Substitutions in a minibinder against a DnaD domain protein

The starting design was a helical minibinder of 74 residues, modelled against a DnaD domain protein from Bacillota.

Target sequence: MNEIENILKEKPIVLPRYLFNYYLRLGITPEELIILIFIMDKGNKVIYNPLELSEELGMDKFKVMELLNSLNEKKIISITVEKENNKSEEYISLELLYKKIANILIDKKEDKTLDNSDIFSIFEKEFGRTISSMECQIIKGWIDDGFSHELIMEALKEAIYNGVTSLRYIEKILYEWRKKGYKNKKDIQEAKEKYRESKKETKDYFFYDWINDD

Starting design: NVISDSEIRRFYFSMRLIEQTPGYDEEEMKRAKRLFKRLISGDVSEAERVAIYVELSRKLDEMMARVYAQEENQ

A model of the two together, with the target as the first chain:
Amino acid sequence: MNEIENILKEKPIVLPRYLFNYYLRLGITPEELIILIFIMDKGNKVIYNPLELSEELGMDKFKVMELLNSLNEKKIISITVEKENNKSEEYISLELLYKKIANILIDKKEDKTLDNSDIFSIFEKEFGRTISSMECQIIKGWIDDGFSHELIMEALKEAIYNGVTSLRYIEKILYEWRKKGYKNKKDIQEAKEKYRESKKETKDYFFYDWINDD
Amino acid sequence: NVISDSEIRRFYFSMRLIEQTPGYDEEEMKRAKRLFKRLISGDVSEAERVAIYVELSRKLDEMMARVYAQEENQ
């Protein structure tokens, strides 16, 4: 009886609303969401431990492993290996989830403001100052030169990510993207995914310690 | 390309999880590890890689089935 009462009085898991608002858009299944809830409750970086999750959830351990692999393939989590005293530990990181959520939230802000009048207000907000009539003409010139509002917003995001609030830098990004043939947000996202995949092309180092122990 | 990084990771983590089971078949695991080494090596033709992938998948399914059977008896 006292053991049951302790269980019933345990503090609830607290989750951000954006997880429930957007998990379907990210291609996350309900079973995968349950796994993410328990990982988020443990922290932003947790030891890869499907046995522990299996015990906590009452879910088959190989099923948990498959769900974690699926989340990794979807780029919702990453599984990294850290070496310490010639021992390897696998960790789950939520950084990719946070980046995907941030991109959704930024895109909603853009959709709301691309309704004819507020592109300049977005630039003023991100620059932390008013923009001059000359600067407005430069931005308008990009629109006139065929850059979509979508591309201009993506270039602004790229500049902010790099810590640069300069129209000259944003213009460089826009013309570099035009040179590469990028026409919309999807083209840019695909290029970023290709770049991340090419950086992973090298041999996976964490297999060596385990596979060579025999 | 049937054999992605995701499939290679799946094999790795499956084998790691099986090794955590008391009384797992160590000799079959050694055979599975040899197949896995050849799969990731790059020293085999694409036809050989596919054949290794199929055989490794089958072995791991059998090993997982034995794990389930052992756990039911406990």

Binder helix 1 made most of the interface, lying against the target's Leu51, Phe62 and Met65 and reaching Phe206, Phe207 and Trp210 near its C-terminus. Helix 2 covered the target's Phe207, Trp210 and Ile211, while helix 3 met its Asp60, Lys61 and Phe62. All structures and outcomes here come from computation, and none has been checked by experiment. Each step was made on the best design so far, called the template, and compared with it.

Step 1. Y12W, in helix 1, was predicted to improve binding. The binder's Tyr12 had hydrogen-bonded to the target's Glu90 and rested against Phe206, Phe207 and Trp210. Tryptophan gave up the hydrogen bond but kept those aromatic neighbours, stayed against Glu90 and also reached the target's Tyr48 and Ile79. The larger ring probably filled this mostly hydrophobic site better. This variant became the template.

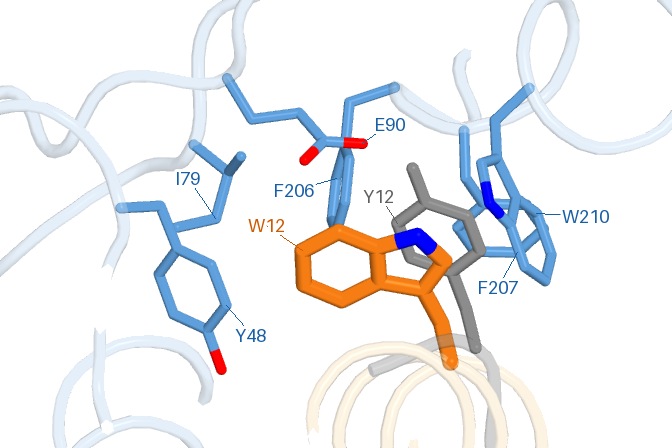
Y12W, with the old side chain in gray, the new one in orange, and target residues Tyr48, Ile79, Glu90, Phe206, Phe207 and Trp210 in blue. Dashes in these pictures mark polar contacts in a single prediction; some don't hold up in repeat predictions, and the text doesn't count them.

Step 2. L17F, also in helix 1, was predicted to impair binding. Phenylalanine touched the same target residues as leucine: Pro50, Leu51, Lys61, Phe62 and Met65. Elsewhere, the binder's Arg9 and Arg10 lost their salt bridges and its Phe13 lost contact with Met65, suggesting that the extra bulk nudged the helix out of place. Leu17 was kept.

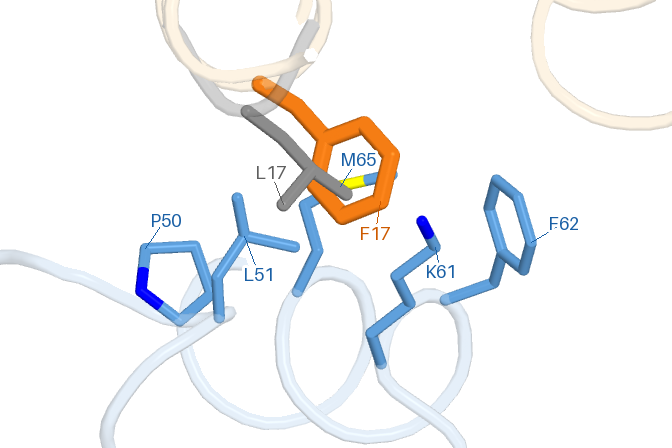
L17F beside target Pro50, Leu51, Lys61, Phe62 and Met65.

Step 3. R10Y left predicted binding about the same. Arg10, in binder helix 1, had formed a salt bridge with the target's Glu66 and touched Asn69. Tyrosine hydrogen-bonded to Glu66 and leaned on Met65, apparently an even trade. The template was unchanged.

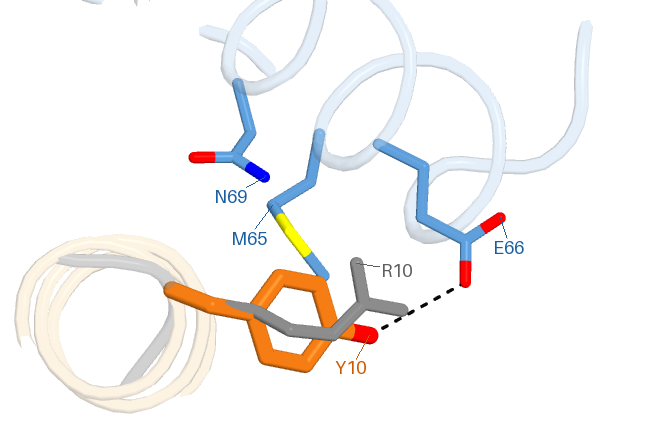
R10Y with target Met65, Glu66 and Asn69.

Step 4. E71W was predicted to impair binding severely. Glu71, in binder helix 3, had paired with the target's Lys61, and without it the model could not place the binder reliably. A bulky neutral ring was presumably a poor replacement for that charge pair. Glu71 stayed.

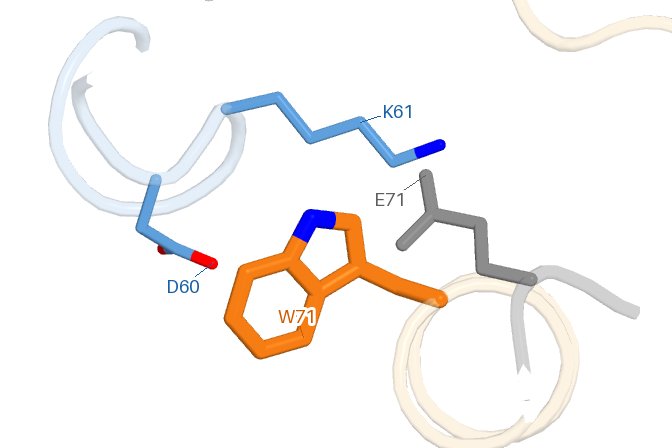
E71W near target Asp60 and Lys61.

Step 5. For F13L/L17F, the prediction was a large impairment of binding. The binder's Phe13 had nestled among the target's Tyr48, Met65, Leu68, Asn69, Asn72 and Ile79, one helical turn from Leu17. The variant had no dependable docking arrangement. Since L17F alone had done less harm, shrinking Phe13 probably added to the damage. Neither substitution was kept.

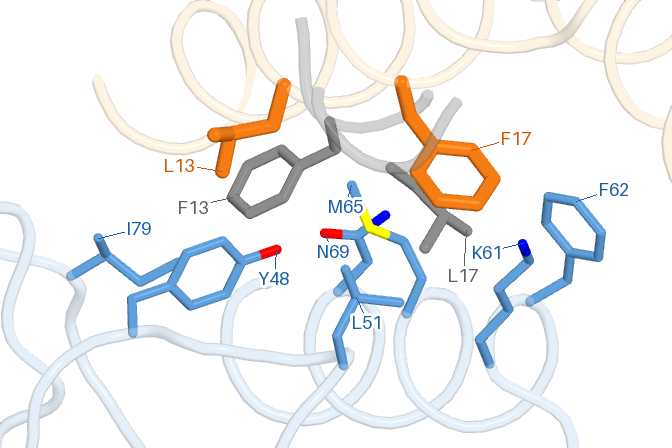
F13L/L17F among target Tyr48, Leu51, Lys61, Phe62, Met65, Asn69 and Ile79.

Step 6. F13Q on its own was predicted to impair binding sharply. The position of the binder became uncertain, so no new contacts could be assigned. A flexible, polar glutamine probably could not replace the ring between the target's Tyr48, Met65, Leu68 and Ile79. Phe13 was retained.

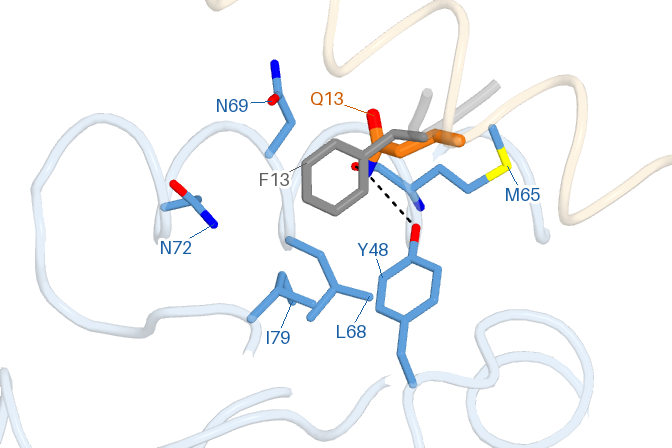
F13Q surrounded by target Tyr48, Met65, Leu68, Asn69, Asn72 and Ile79.

Step 7. R10Y/W12Y was predicted to impair binding. The binder's Tyr10 lay against the target's Met65 and Glu66 in place of the salt bridge. Tyr12 regained its hydrogen bond to Glu90 but no longer reached Tyr48 or Ile79. Because R10Y alone had been neutral, losing the tryptophan was the likelier cause, in agreement with step 1. The template stood.

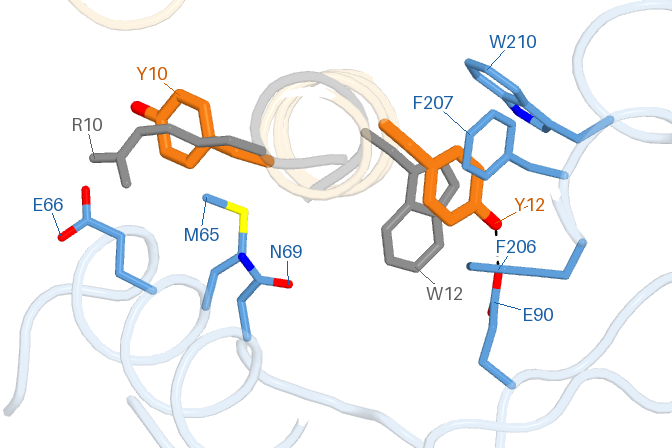
R10Y/W12Y with target Met65, Glu66, Asn69, Glu90, Phe206, Phe207 and Trp210.

Step 8. With F13L/E71D, binding was predicted to be greatly impaired. The pair removed the ring from the binder's Phe13 site and shortened the acid that had reached the target's Lys61. No trustworthy complex emerged, and the two effects could not be separated. Both substitutions were dropped.

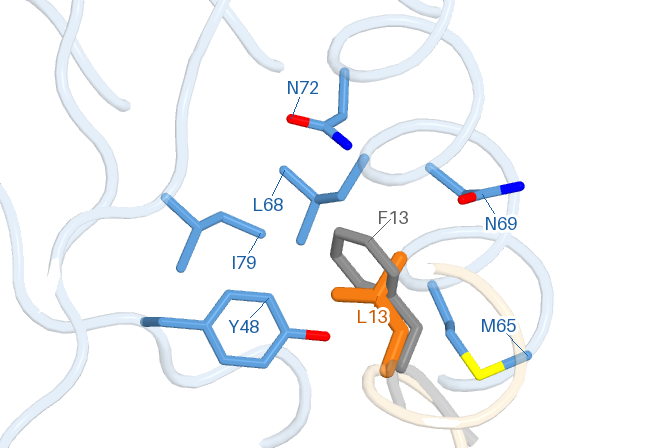
F13L with target Tyr48, Met65, Leu68, Asn69, Asn72 and Ile79.

Step 9. F36P/K37M, in helix 2, was predicted to impair binding heavily. The binder's Phe36 had covered the target's Phe207, Trp210 and Ile211, and Lys37 had touched Ile211. The variant could not be positioned with confidence. Proline removes the aromatic surface and tends to break helices, which made it the more plausible cause, though it was not tried alone. The pair was discarded.

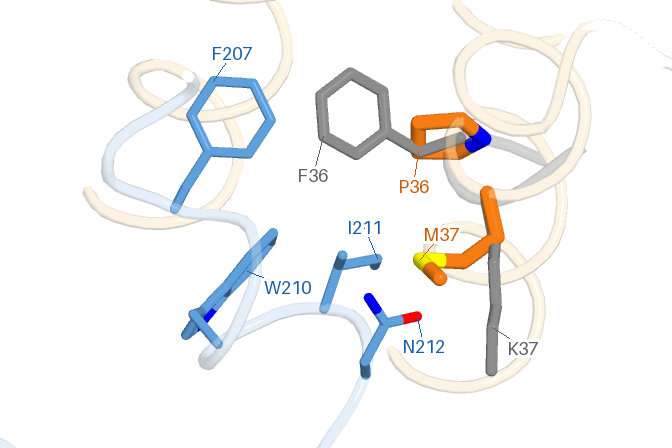
F36P/K37M laid onto the earlier design's pose, with target Phe207, Trp210, Ile211 and Asn212.

Step 10. A large impairment of binding was predicted for F13N/E71S. Small polar side chains replaced both the binder's ring beside target Met65 and Ile79 and its charge opposite target Lys61. The modelled placement was unreliable, and either loss could have been responsible. The template did not change.

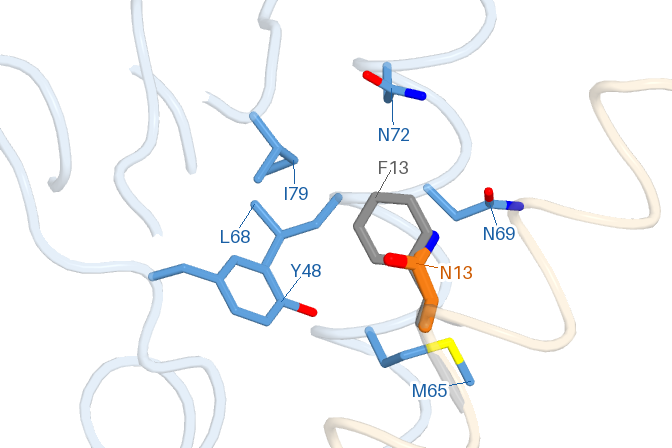
F13N laid onto the earlier design's pose, with target Tyr48, Met65, Leu68, Asn69, Asn72 and Ile79.

Step 11. K33E was predicted to impair binding markedly. Lys33, in binder helix 2, had stretched across the target's Trp210 and Ile211 to form a salt bridge with Asp214. The variant settled into no convincing position, perhaps because the reversal set one negative charge against another. Lys33 was kept.

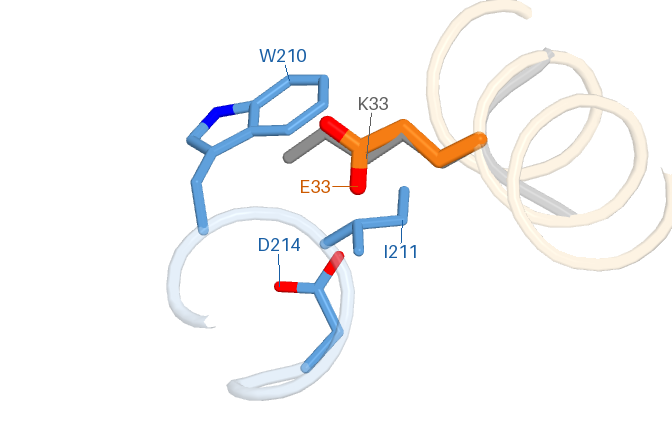
K33E laid onto the earlier design's pose, with target Trp210, Ile211 and Asp214.

Step 12. I8W, early in helix 1, was predicted to impair binding substantially. The binder's Ile8 had fitted against Tyr205 and Phe207 in a target loop. With tryptophan the arrangement of the complex was in doubt, and crowding of that loop was a possible reason. Ile8 remained.

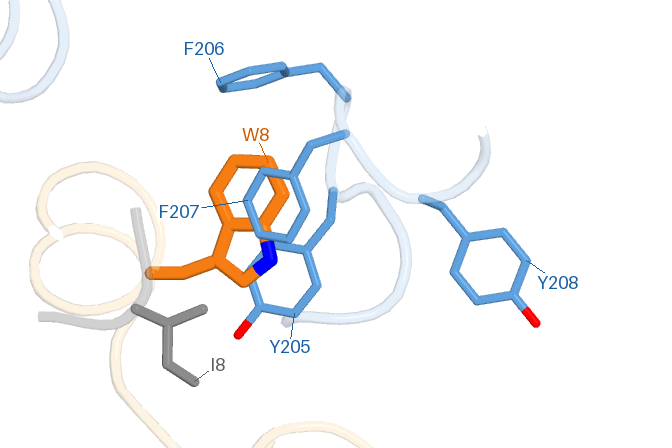
I8W laid onto the earlier design's pose, with target Tyr205, Phe206, Phe207 and Tyr208.

Step 13. R10A/S14A brought a severe predicted impairment of binding. The binder's Arg10 had engaged the target's Glu66 and Asn69, whereas Ser14 had only grazed Met65. No reliable complex was obtained. Unlike tyrosine in step 3, alanine could offer Glu66 no polar partner, which may have mattered, but neither substitution was isolated. Both were set aside.

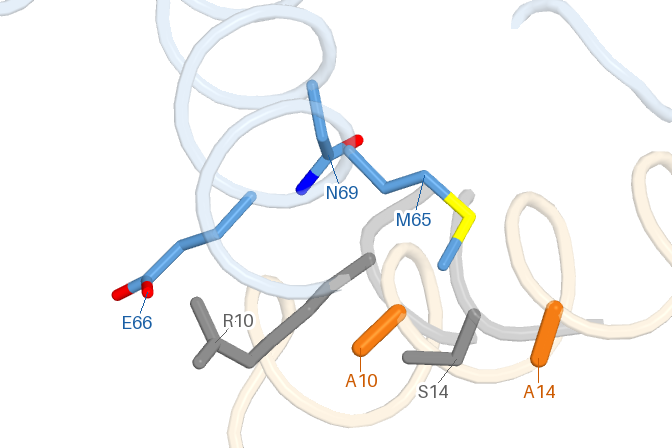
R10A/S14A facing target Met65, Glu66 and Asn69.

Step 14. L17A/K37R was predicted to improve binding. The binder's Ala17 still touched the target's Pro50, Phe62 and Met65 but let go of Leu51 and Lys61. Arg37 stayed against target Ile211 and added a hydrogen bond to its backbone. The binder's Phe13 and Arg16 made new contacts with target Tyr48, and Ile18 with Phe62, although Arg9 lost its salt bridge. A smaller residue 17 may have let helix 1 settle closer, consistent with step 2, but the gain could not be assigned to either substitution. Both entered the template.

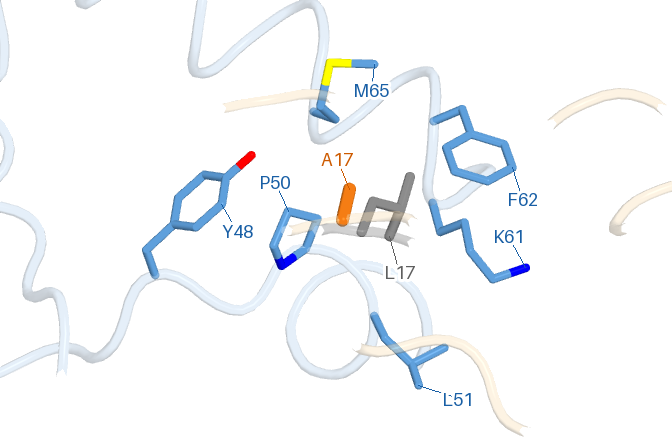
L17A with target Tyr48, Pro50, Leu51, Lys61, Phe62 and Met65.

Step 15. For S6A/S14L, both in helix 1, the prediction was improved binding. The binder's Ala6, like the serine before it, merely brushed the target's Glu73. Leu14 kept the contact with target Met65 and extended to Phe62, while binder Arg9 recovered its salt bridge with Glu73. Covering that hydrophobic patch was a likely benefit, though S14L was never tried alone. Both were carried forward.

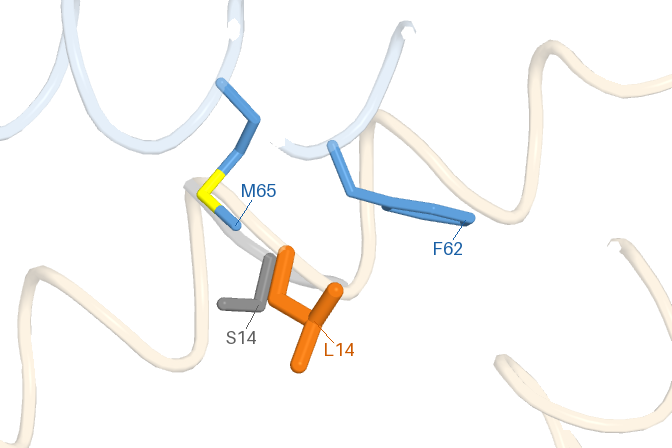
S14L against target Phe62 and Met65.

Step 16. R10Y/M15I was predicted to impair binding drastically. The binder's Arg10 had paired with target Glu66, and Met15 had lain against target Trp210. The variant had no well-defined placement. R10Y had been tolerated on an earlier template, so suspicion fell on the shorter, branched isoleucine, although the newly adjacent Leu14 might have changed how tyrosine fitted. Neither was adopted.

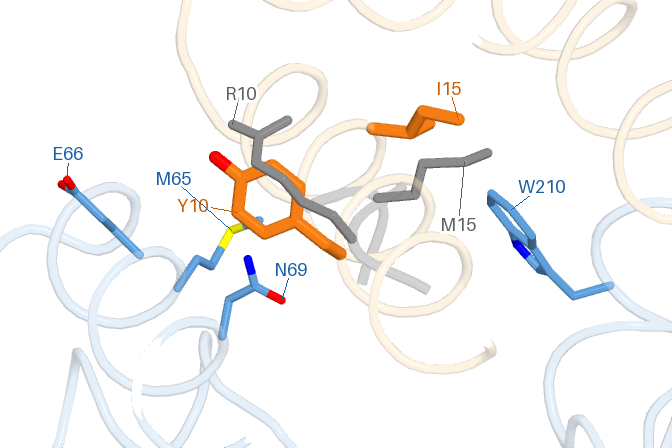
R10Y/M15I with target Met65, Glu66, Asn69 and Trp210.

The best design overall came from step 15. It carried S6A/Y12W/S14L/L17A/K37R, had a confidently modelled interface and was predicted to bind far better than the starting design.

Final design: NVISDAEIRRFWFLMRAIEQTPGYDEEEMKRAKRLFRRLISGDVSEAERVAIYVELSRKLDEMMARVYAQEENQ

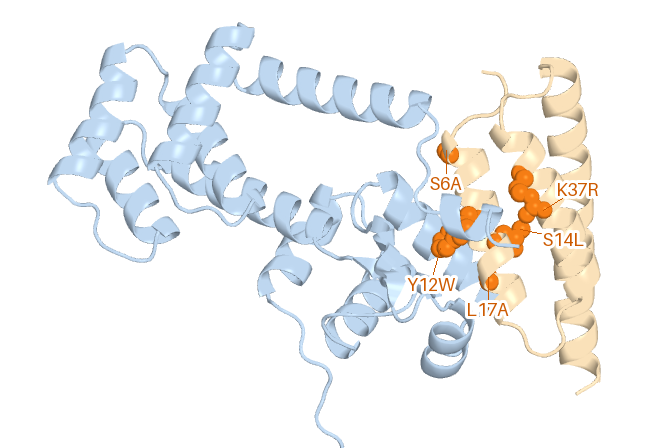
The whole final complex, with the target in pale blue, the binder in pale orange and the side chains that differ from the start as orange spheres.

For this target, the predictions favored two aromatic anchors on binder helix 1: tryptophan at 12, bridging the target's Tyr48 and Ile79 to its C-terminal aromatics, and phenylalanine at 13, beside Met65 and Leu68. On evidence from paired substitutions, they also favored leucine at 14 over target Phe62 and Met65, a small residue at 17, and arginine at 37 reaching the backbone of target Ile211. The same caveat applied to keeping binder Met15 and Phe36 against target Trp210.

Around this core, the predictions favored an acid at binder position 71 facing target Lys61, and arginine or possibly tyrosine at 10 facing Glu66. Lysine was preferred to an acid at 33, although its salt bridge to target Asp214 was absent from the final model. They argued against bulky rings at binder positions 8, 17 and 71, smaller or polar replacements at 13, and probably proline within helix 2.